# Nanobody substitutions against an Enterobacteriaceae cytoplasmic protein

The target was a cytoplasmic protein from Enterobacteriaceae.

Target sequence: MIMNFLKAYNDFKESLNGTDSYVVLERNMTLLINEDQRNAAIYFTIRRFAHTYVLLYADQAVTTEFADDVKYEMQQYLNITLQVVNNEYSPERSWVALNKIIIDYEHSKKIF

Starting nanobody, numbered sequentially rather than by an antibody scheme: QLQLVESGGGLVQAGGSMRLSCAASGTIFADAMGWHRQAPGKQRELVARIFGEYTVYDDSVKGRFTISRDNTKNTVYLQMNSLKVEDTAVYYCAAITFKPGDFSTYKTYWGQGTQVTVSS

Co-folded model of the target and the binder:
């Protein structure tokens, strides 16, 4: 299957807030690493974040508030990535965007 | 496949300590391991989980319980300190795996459970 980032973005945005959405996101990021190699580092980073969430929170009940907060944070990383892809960022701008995503994740108060 | 065997449960006085162990055996390595508990009349709930350097704790046990893992023995531990009557439950070991190179499917394995009873 050919994947583009906009489809992966919309699929996650429209999904429920459970761990299955993050498993789907992992799959879509894996496809994009191969299909859009220019942006592979950002896709790998997002996949790593989704993978960690699944491993930490699979098969357990979390509050709706927590799940919504995590999805909001992931959605912010995807919003940044959408700008990188849609505006065809230079390598320098892409590097700045990736660093922002990583720094925001590192400073998150939520487990991710 | 993967089999999980819990040990270390039993009866303890409130304020006391107890250590649970869960040994995993089989042909696969668990990516994450952890503990859930189920008190009478309640749903099974997370206690703690560990994946690499990441740990997650239920708020009710933060600061009192410590999860750790020895990957060479494929064993997870739960050190439970300052135990309360409310900690009384059956404690279940859990292990979560992805197939190597496959980010689209995971499996969760469960132990048979070990009873922890905290008396006042």
């Amino acid at each position: 299957m050919i994947m583009n980032f906009l489809k992966a973005y919309n699929d996650f945005k429209e999904s429920l807030n459970g761990t299955d959405s993050y498993v789907v996101l992992e799959r879509n990021m894996t496809l994009l690493i191969n299909e859009d190699q220019r942006n592979a580092a950002i896709y790998f980073t997002i996949r790593r974040f989704a993978h960690t969430y699944v491993l930490l929170y699979a098969d357990q009940a979390v509050t709706t508030e927590f799940a919504d907060d995590v999805k909001y944070e992931m959605q912010q990383y995807l919003n940044i990535t959408l700008q990188v892809v849609n505006n065809e960022y230079s390598p320098e701008r892409s590097w700045v965007a990736l660093n922002k995503i990583i720094i925001d994740y590192e400073h998150s108060k939520k487990i991710f | 496949q993967l089999q999980l065997v819990e040990s270390g449960g039993g009866l303890v006085q409130a304020g006391g300590s107890m250590r649970l162990s869960c040994a995993a055996s089989g042909t696969i390595f668990a990516d994450a391991m952890g503990w859930h508990r189920q008190a009478p009349g309640k749903q099974r709930e997370l206690v703690a989980r560990i994946f690499g350097e990441y740990t997650v704790y239920d708020d009710s046990v933060k600061g009192r319980f410590t999860i750790s893992r020895d990957n060479t023995k494929n064993t997870v531990y739960l050190q439970m300190n300052s135990l309360k009557v409310e900690d009384t439950a059956v404690y279940y070991c859990a292990a979560i795996t992805f197939k190597p190179g496959d980010f689209s499917t995971y499996k969760t394995y469960w132990g048979q459970g070990t009873q922890v009873t905290v008396s006042s």

All the structures and changes in binding described here were predicted by computation, and none was measured.

Design 1. The CDR2 substitution p.Tyr54Leu was predicted to bind more tightly than the starting nanobody and became the parent sequence. Tyrosine had rested against target Thr52 and Leu56, whereas leucine touched only Leu56. A compact aliphatic side chain may have suited that hydrophobic neighbour better than a large ring with a polar tip.

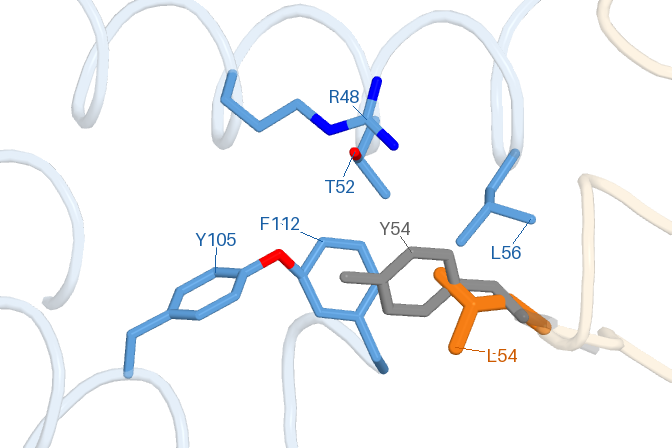
Close-up of p.Tyr54Leu, with the old side chain in gray, the new one in orange and target residues, including Arg48, Thr52 and Leu56, in blue. Throughout, dashed lines are the polar contacts of just the one model drawn; the text goes by what most predictions agree on, which may be fewer bonds.

Design 2. With p.Leu54Ile, predicted affinity fell, so leucine stayed. Both isomers lay against target Leu56, and the contacts alone did not explain the difference. Isoleucine branches closer to the backbone, which may have made it a less comfortable fit.

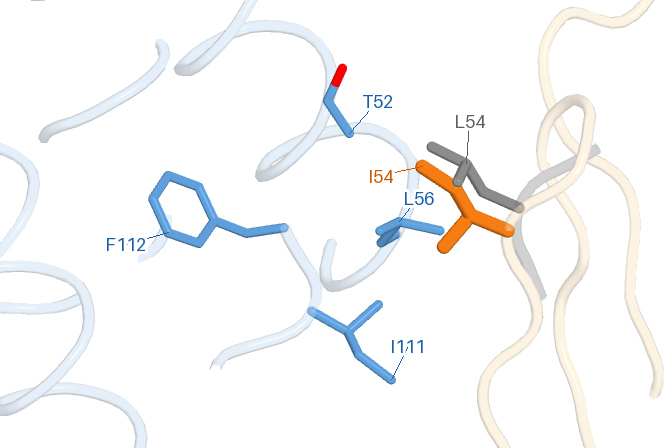
The p.Leu54Ile substitution beside target Thr52, Leu56, Ile111 and Phe112.

Design 3. In CDR1, p.Ala32Leu was predicted to be strongly deleterious and was dropped. The alanine methyl group had sat against target Leu55, and with leucine the nanobody could no longer be placed reliably on the target. Several binder residues already crowded around Leu55, so there was probably no room for a larger side chain, even a hydrophobic one.

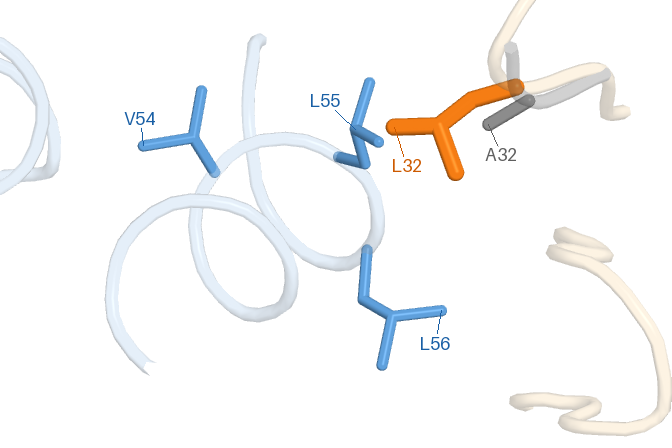
The p.Ala32Leu variant laid onto the parent's pose, with target Val54, Leu55 and Leu56.

Design 4. The CDR3 pair p.Asp102Pro + p.Phe103His raised predicted affinity, and both entered the parent sequence. Asp102 had lacked a stable partner, while proline leaned on target Leu31. Phe103 had lain against target Glu26, Arg47 and His51, but histidine only grazed Arg27. Elsewhere, binder Phe51 reached target His51, and binder Ser104 gained hydrogen bonds to target Glu26 and, through its own backbone, Arg27. Proline may have stiffened the loop in a useful shape, although this design alone could not apportion the credit.

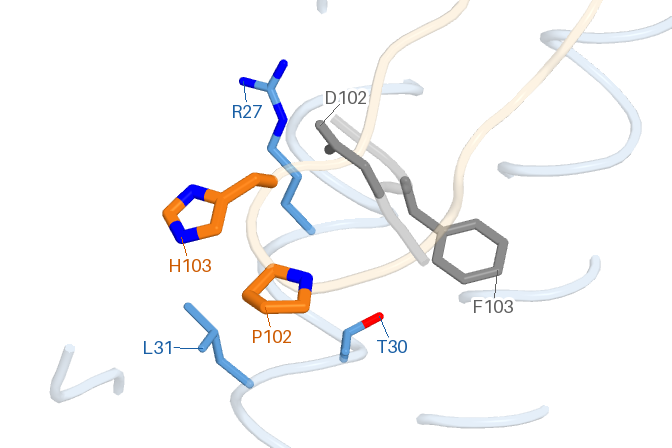
The p.Asp102Pro + p.Phe103His pair near target Arg27, Thr30 and Leu31, with the old binder laid onto the new pose.

Design 5. Also in CDR3, p.Gly101Glu was predicted to be neutral and was not kept. Glycine had brushed target Glu26, Arg27 and Thr30, and glutamate found no lasting partner. Binder Tyr106 gained hydrogen bonds to target Glu26 and His51, while binder Phe51, Phe98 and Pro102 lost touch with target His51, Val54 and Leu31, respectively. These shifts may have cancelled out.

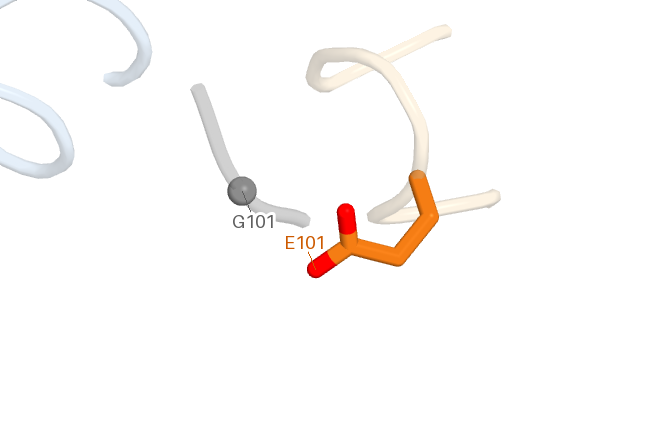
The p.Gly101Glu substitution, with the old binder laid onto the new pose and no target residue near enough to draw.

Design 6. Predicted affinity fell sharply with p.Tyr106Arg, and the parent sequence stood. This CDR3 tyrosine had nestled among target Thr19, Val23, Val54 and Ala58, whereas the arginine variant gave no dependable model of the complex. That largely nonpolar patch probably suited a ring of tyrosine's size far better than a flexible, charged side chain.

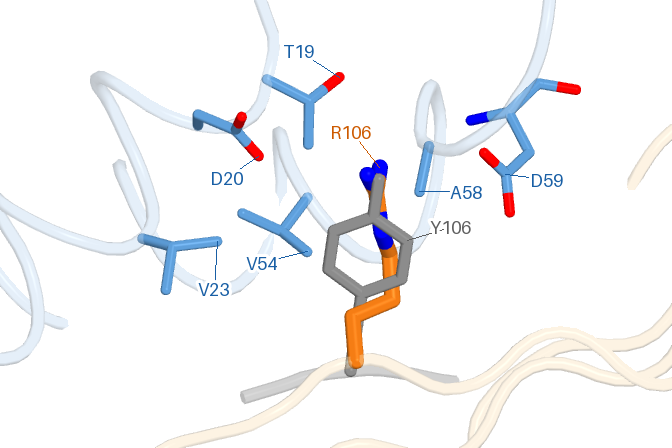
The p.Tyr106Arg variant laid onto the parent's pose, near target Thr19, Val23, Val54 and Ala58.

Design 7. The CDR3 combination p.Thr105Ser + p.Thr108Ile was predicted to bind worse and was set aside. Thr105 had lightly touched target Val23 and Arg27, and serine kept only the faint contact with Val23. Thr108 had made a hydrogen bond to target Asp59, which isoleucine could only lean against. Depriving a carboxylate of its polar partner was a plausible cost, but neither substitution was tried alone.

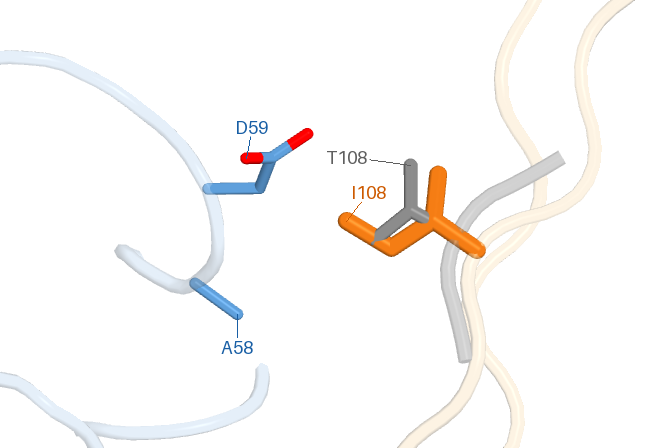
The p.Thr108Ile substitution next to target Ala58 and Asp59.

Design 8. Together, p.Asp31Trp + p.Ser104Tyr were predicted to bind much more weakly, and neither was retained. In CDR1, Asp31 had rested on target Leu55, but tryptophan made no consistent contact. In CDR3, tyrosine lay against target Arg27 without the serine's hydrogen bonds to Glu26 and Arg27. Binder Phe51 picked up target Leu56, while binder Phe98 came away from target Glu26, His51 and Val54. The added bulk at one or both sites may have unseated CDR3.

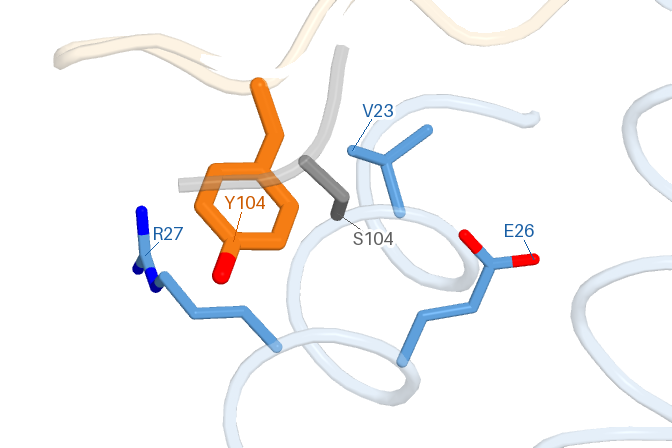
The p.Ser104Tyr substitution with target Val23, Glu26 and Arg27.

Design 9. The CDR2 substitution p.Arg49Trp caused a large fall in predicted affinity and was rejected. Arginine had lain along target Leu56 and hydrogen-bonded to the backbone of Leu55, Leu56 and Ala58, where a target helix gave way to a loop. With tryptophan, no convincing bound arrangement emerged. The end of a helix typically exposes carbonyl oxygens, and a rigid indole probably could not serve them as arginine's spread of donors had.

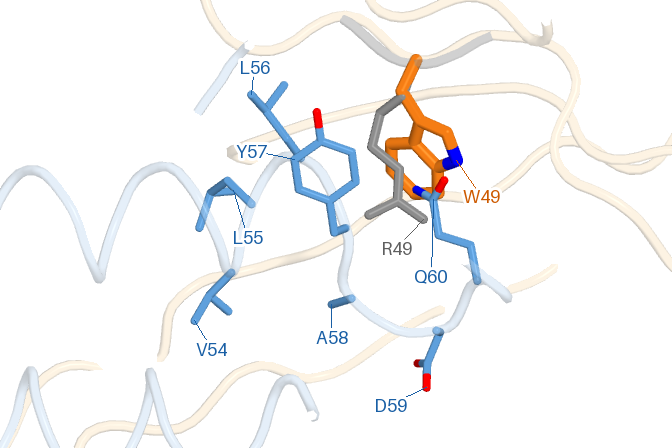
The p.Arg49Trp variant laid onto the parent's pose, beside target residues Val54 through Gln60.

Design 10. A nanobody carrying p.Phe51Arg was predicted to bind far worse, so phenylalanine remained. Its ring had reached from CDR2 to cover target His51, Thr52 and Leu55, while the arginine variant's position on the target was uncertain. The likely penalty was a loss of nonpolar packing on this helix face, perhaps with repulsion from nearby target Arg48.

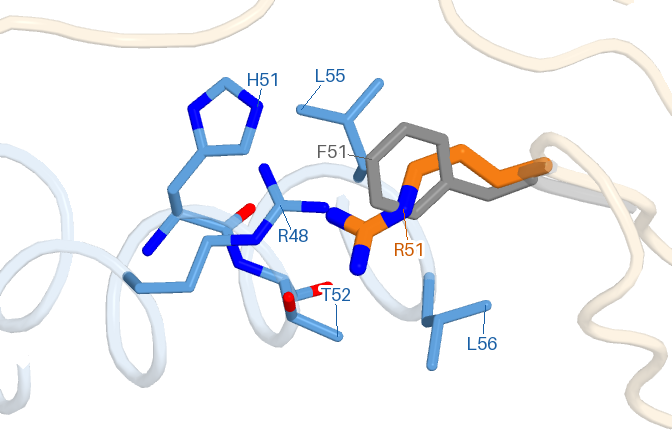
The p.Phe51Arg variant laid onto the parent's pose, with target Arg48, His51, Thr52 and Leu55.

Design 11. The pair p.Asp31Tyr + p.His103Asp was predicted to be highly deleterious and went no further. Neither new residue engaged the target steadily, so Asp31's contact with target Leu55 and His103's light touch on target Arg27 disappeared. Binder Pro102 also left target Leu31, and binder Ser104 lost its hydrogen bond to target Glu26. New contacts from binder Phe98 to target Val23 and from binder Tyr106 to target Asp59 apparently did not compensate. As in design 8, an aromatic residue at position 31 accompanied the loss, but its share was unknown.

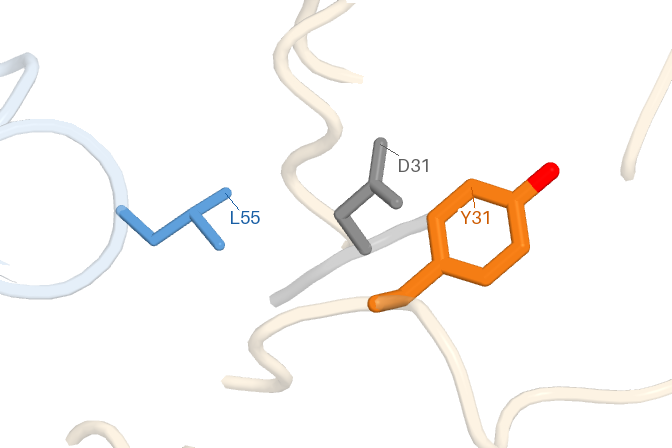
The p.Asp31Tyr substitution and target Leu55.

Design 12. Predicted affinity was essentially unchanged by p.Asp31Pro, and the parent sequence kept aspartate. Proline met target Leu55 just as aspartate had. This suggested that the negative charge was dispensable here and that another compact residue could do the same job.

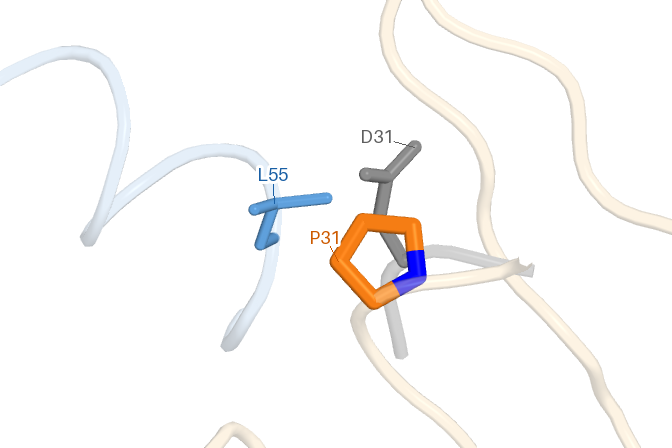
The p.Asp31Pro substitution beside target Leu55.

Design 13. The p.Ser104Gln variant was predicted to bind about as well as the parent sequence and was not adopted. Glutamine preserved the backbone hydrogen bond to target Arg27, lay against that residue, and bonded to target Thr30 in place of Glu26. The surrounding contacts shifted as in design 5, with gains for binder Tyr106 and losses for binder Phe51, Phe98 and Pro102. One polar partner seemed able to stand in for another.

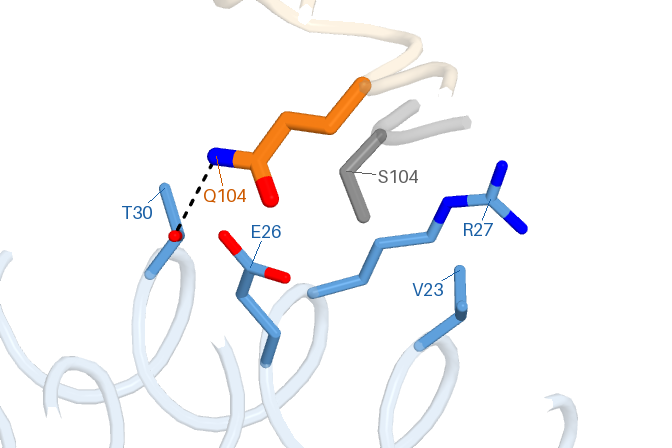
The p.Ser104Gln substitution among target Val23, Glu26, Arg27 and Thr30.

Design 14. With p.Arg49Tyr, the nanobody was predicted to bind much more weakly, and arginine stayed. The variant had no trustworthy pose to compare with arginine's grip on the backbone of target Leu55, Leu56 and Ala58. Tyrosine can donate a hydrogen bond, but a hydroxyl on a stiff ring was probably a poor replacement for a guanidinium group.

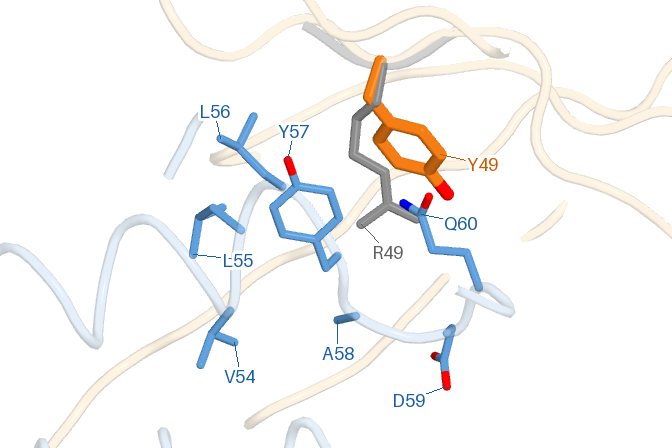
The p.Arg49Tyr variant laid onto the parent's pose, with target residues including Leu55, Leu56 and Ala58.

Design 15. The p.Tyr106Trp substitution sent predicted affinity steeply down and was discarded. Tyrosine had fitted against target Thr19, Val23, Val54 and Ala58, but with tryptophan the binding mode was unresolved. Taken with the arginine variant, this implied that the site depended on size and shape, and that aromatic character alone was not enough.

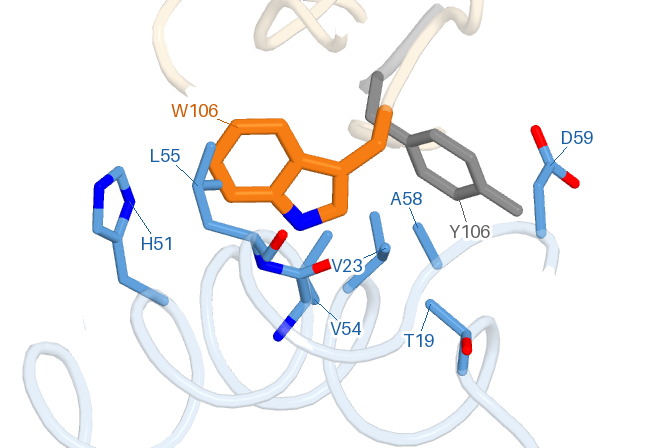
The p.Tyr106Trp variant laid onto the parent's pose, near target Thr19, Val23, His51, Val54 and Ala58.

Design 16. The p.Arg49Leu variant was predicted to bind far worse, leaving the parent sequence as it was. It could not be positioned on the target with any certainty. Leucine might in principle have mimicked arginine's packing against target Leu56, but its side chain had no donors for the target backbone. The similar outcomes for leucine, tyrosine and tryptophan pointed to arginine's hydrogen bonding as the feature that mattered.

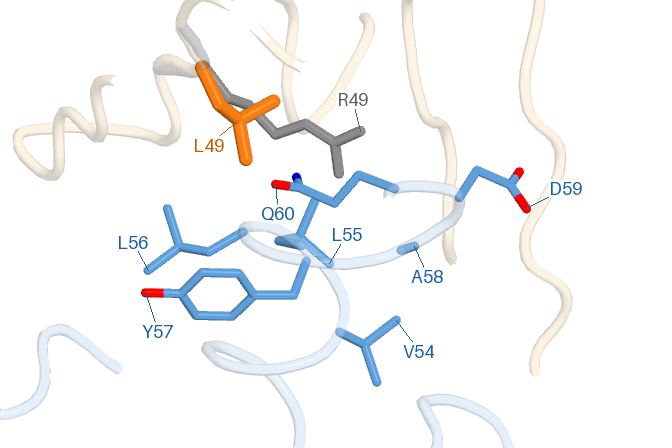
The p.Arg49Leu variant laid onto the parent's pose, alongside target residues Val54 through Gln60.

Design 17. Predicted affinity rose with p.His103Phe, which restored the starting residue and was carried forward. Like histidine, phenylalanine only skimmed target Arg27, so its own contacts did not explain the gain. Binder Tyr106 gave up target Ala58 for packing against His51 and Leu55 and a hydrogen bond to His51. Binder Phe51 and Phe98 lost contact with target His51 and Val54, respectively. This sequence differed from design 1 only by Pro102, which indicated that proline had supplied the predicted benefit in design 4.

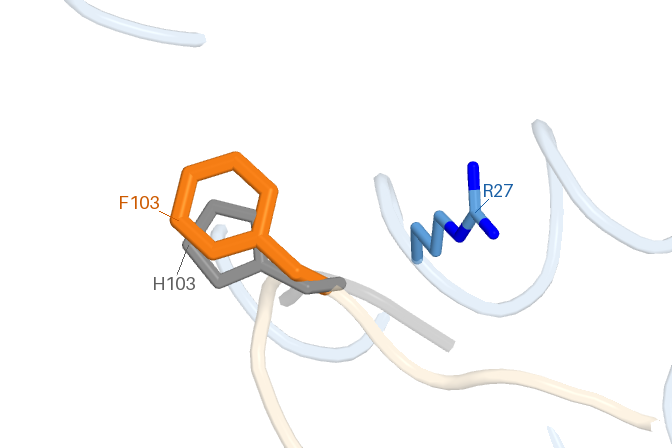
The p.His103Phe substitution next to target Arg27.

Design 18. In CDR2, p.Gly52Glu was predicted to be beneficial and joined the parent sequence. Glycine had made no persistent contact, whereas glutamate formed a salt bridge with target Arg48. The gain most likely came from placing a negative charge within reach of that positive side chain, at a position with no target contact to sacrifice.

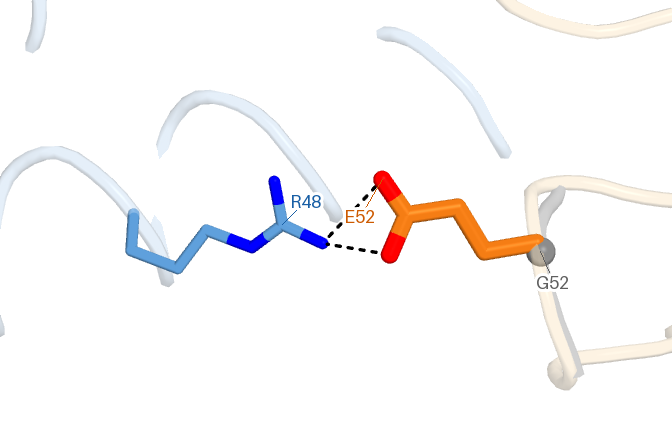
The p.Gly52Glu substitution with target Arg48.

Design 18 was the best overall. It carried p.Gly52Glu + p.Tyr54Leu + p.Asp102Pro relative to the starting nanobody, was predicted to bind far more tightly than that sequence, and had a confidently modelled interface.

Final sequence: QLQLVESGGGLVQAGGSMRLSCAASGTIFADAMGWHRQAPGKQRELVARIFEELTVYDDSVKGRFTISRDNTKNTVYLQMNSLKVEDTAVYYCAAITFKPGPFSTYKTYWGQGTQVTVSS

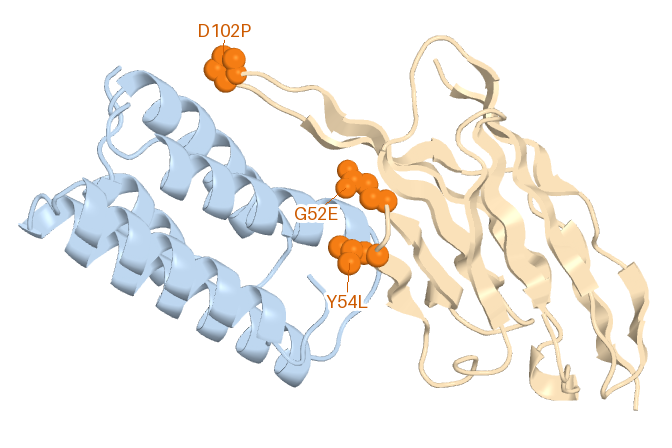
The whole final complex, with the target in pale blue, the binder in pale orange and the side chains that differ from the start as orange spheres.

The predictions favored a binder that covered the helical surface around target Leu55 and Leu56 with closely fitting, mostly nonpolar side chains. On the binder, that meant a small Ala32, an aromatic Phe51, aliphatic Val56 and Ile96, and leucine in preference to tyrosine or isoleucine at position 54. In CDR3, Phe98 lay against target Glu26 and His51, while Tyr106 spanned target Val23, His51, Val54 and Leu55. The same loop did best with proline at 102 and phenylalanine at 103, perhaps through its shape, since neither was a main contact in the final model.

Around this packing, the predictions favored well-matched polar groups: binder Arg49 for the target backbone at the helix end, Glu52 for target Arg48, Thr108 for target Asp59, and a hydrogen-bonding serine or glutamine at 104 near target Arg27. They argued most strongly against replacing binder Arg49 with aromatic or aliphatic residues, putting arginine in place of Phe51 or Tyr106, and enlarging Ala32 or Tyr106. Large rings at binder positions 31 and 104, aspartate at 103, serine at 105 and isoleucine at 108 also accompanied weaker predicted binding, but each was seen only as part of a pair.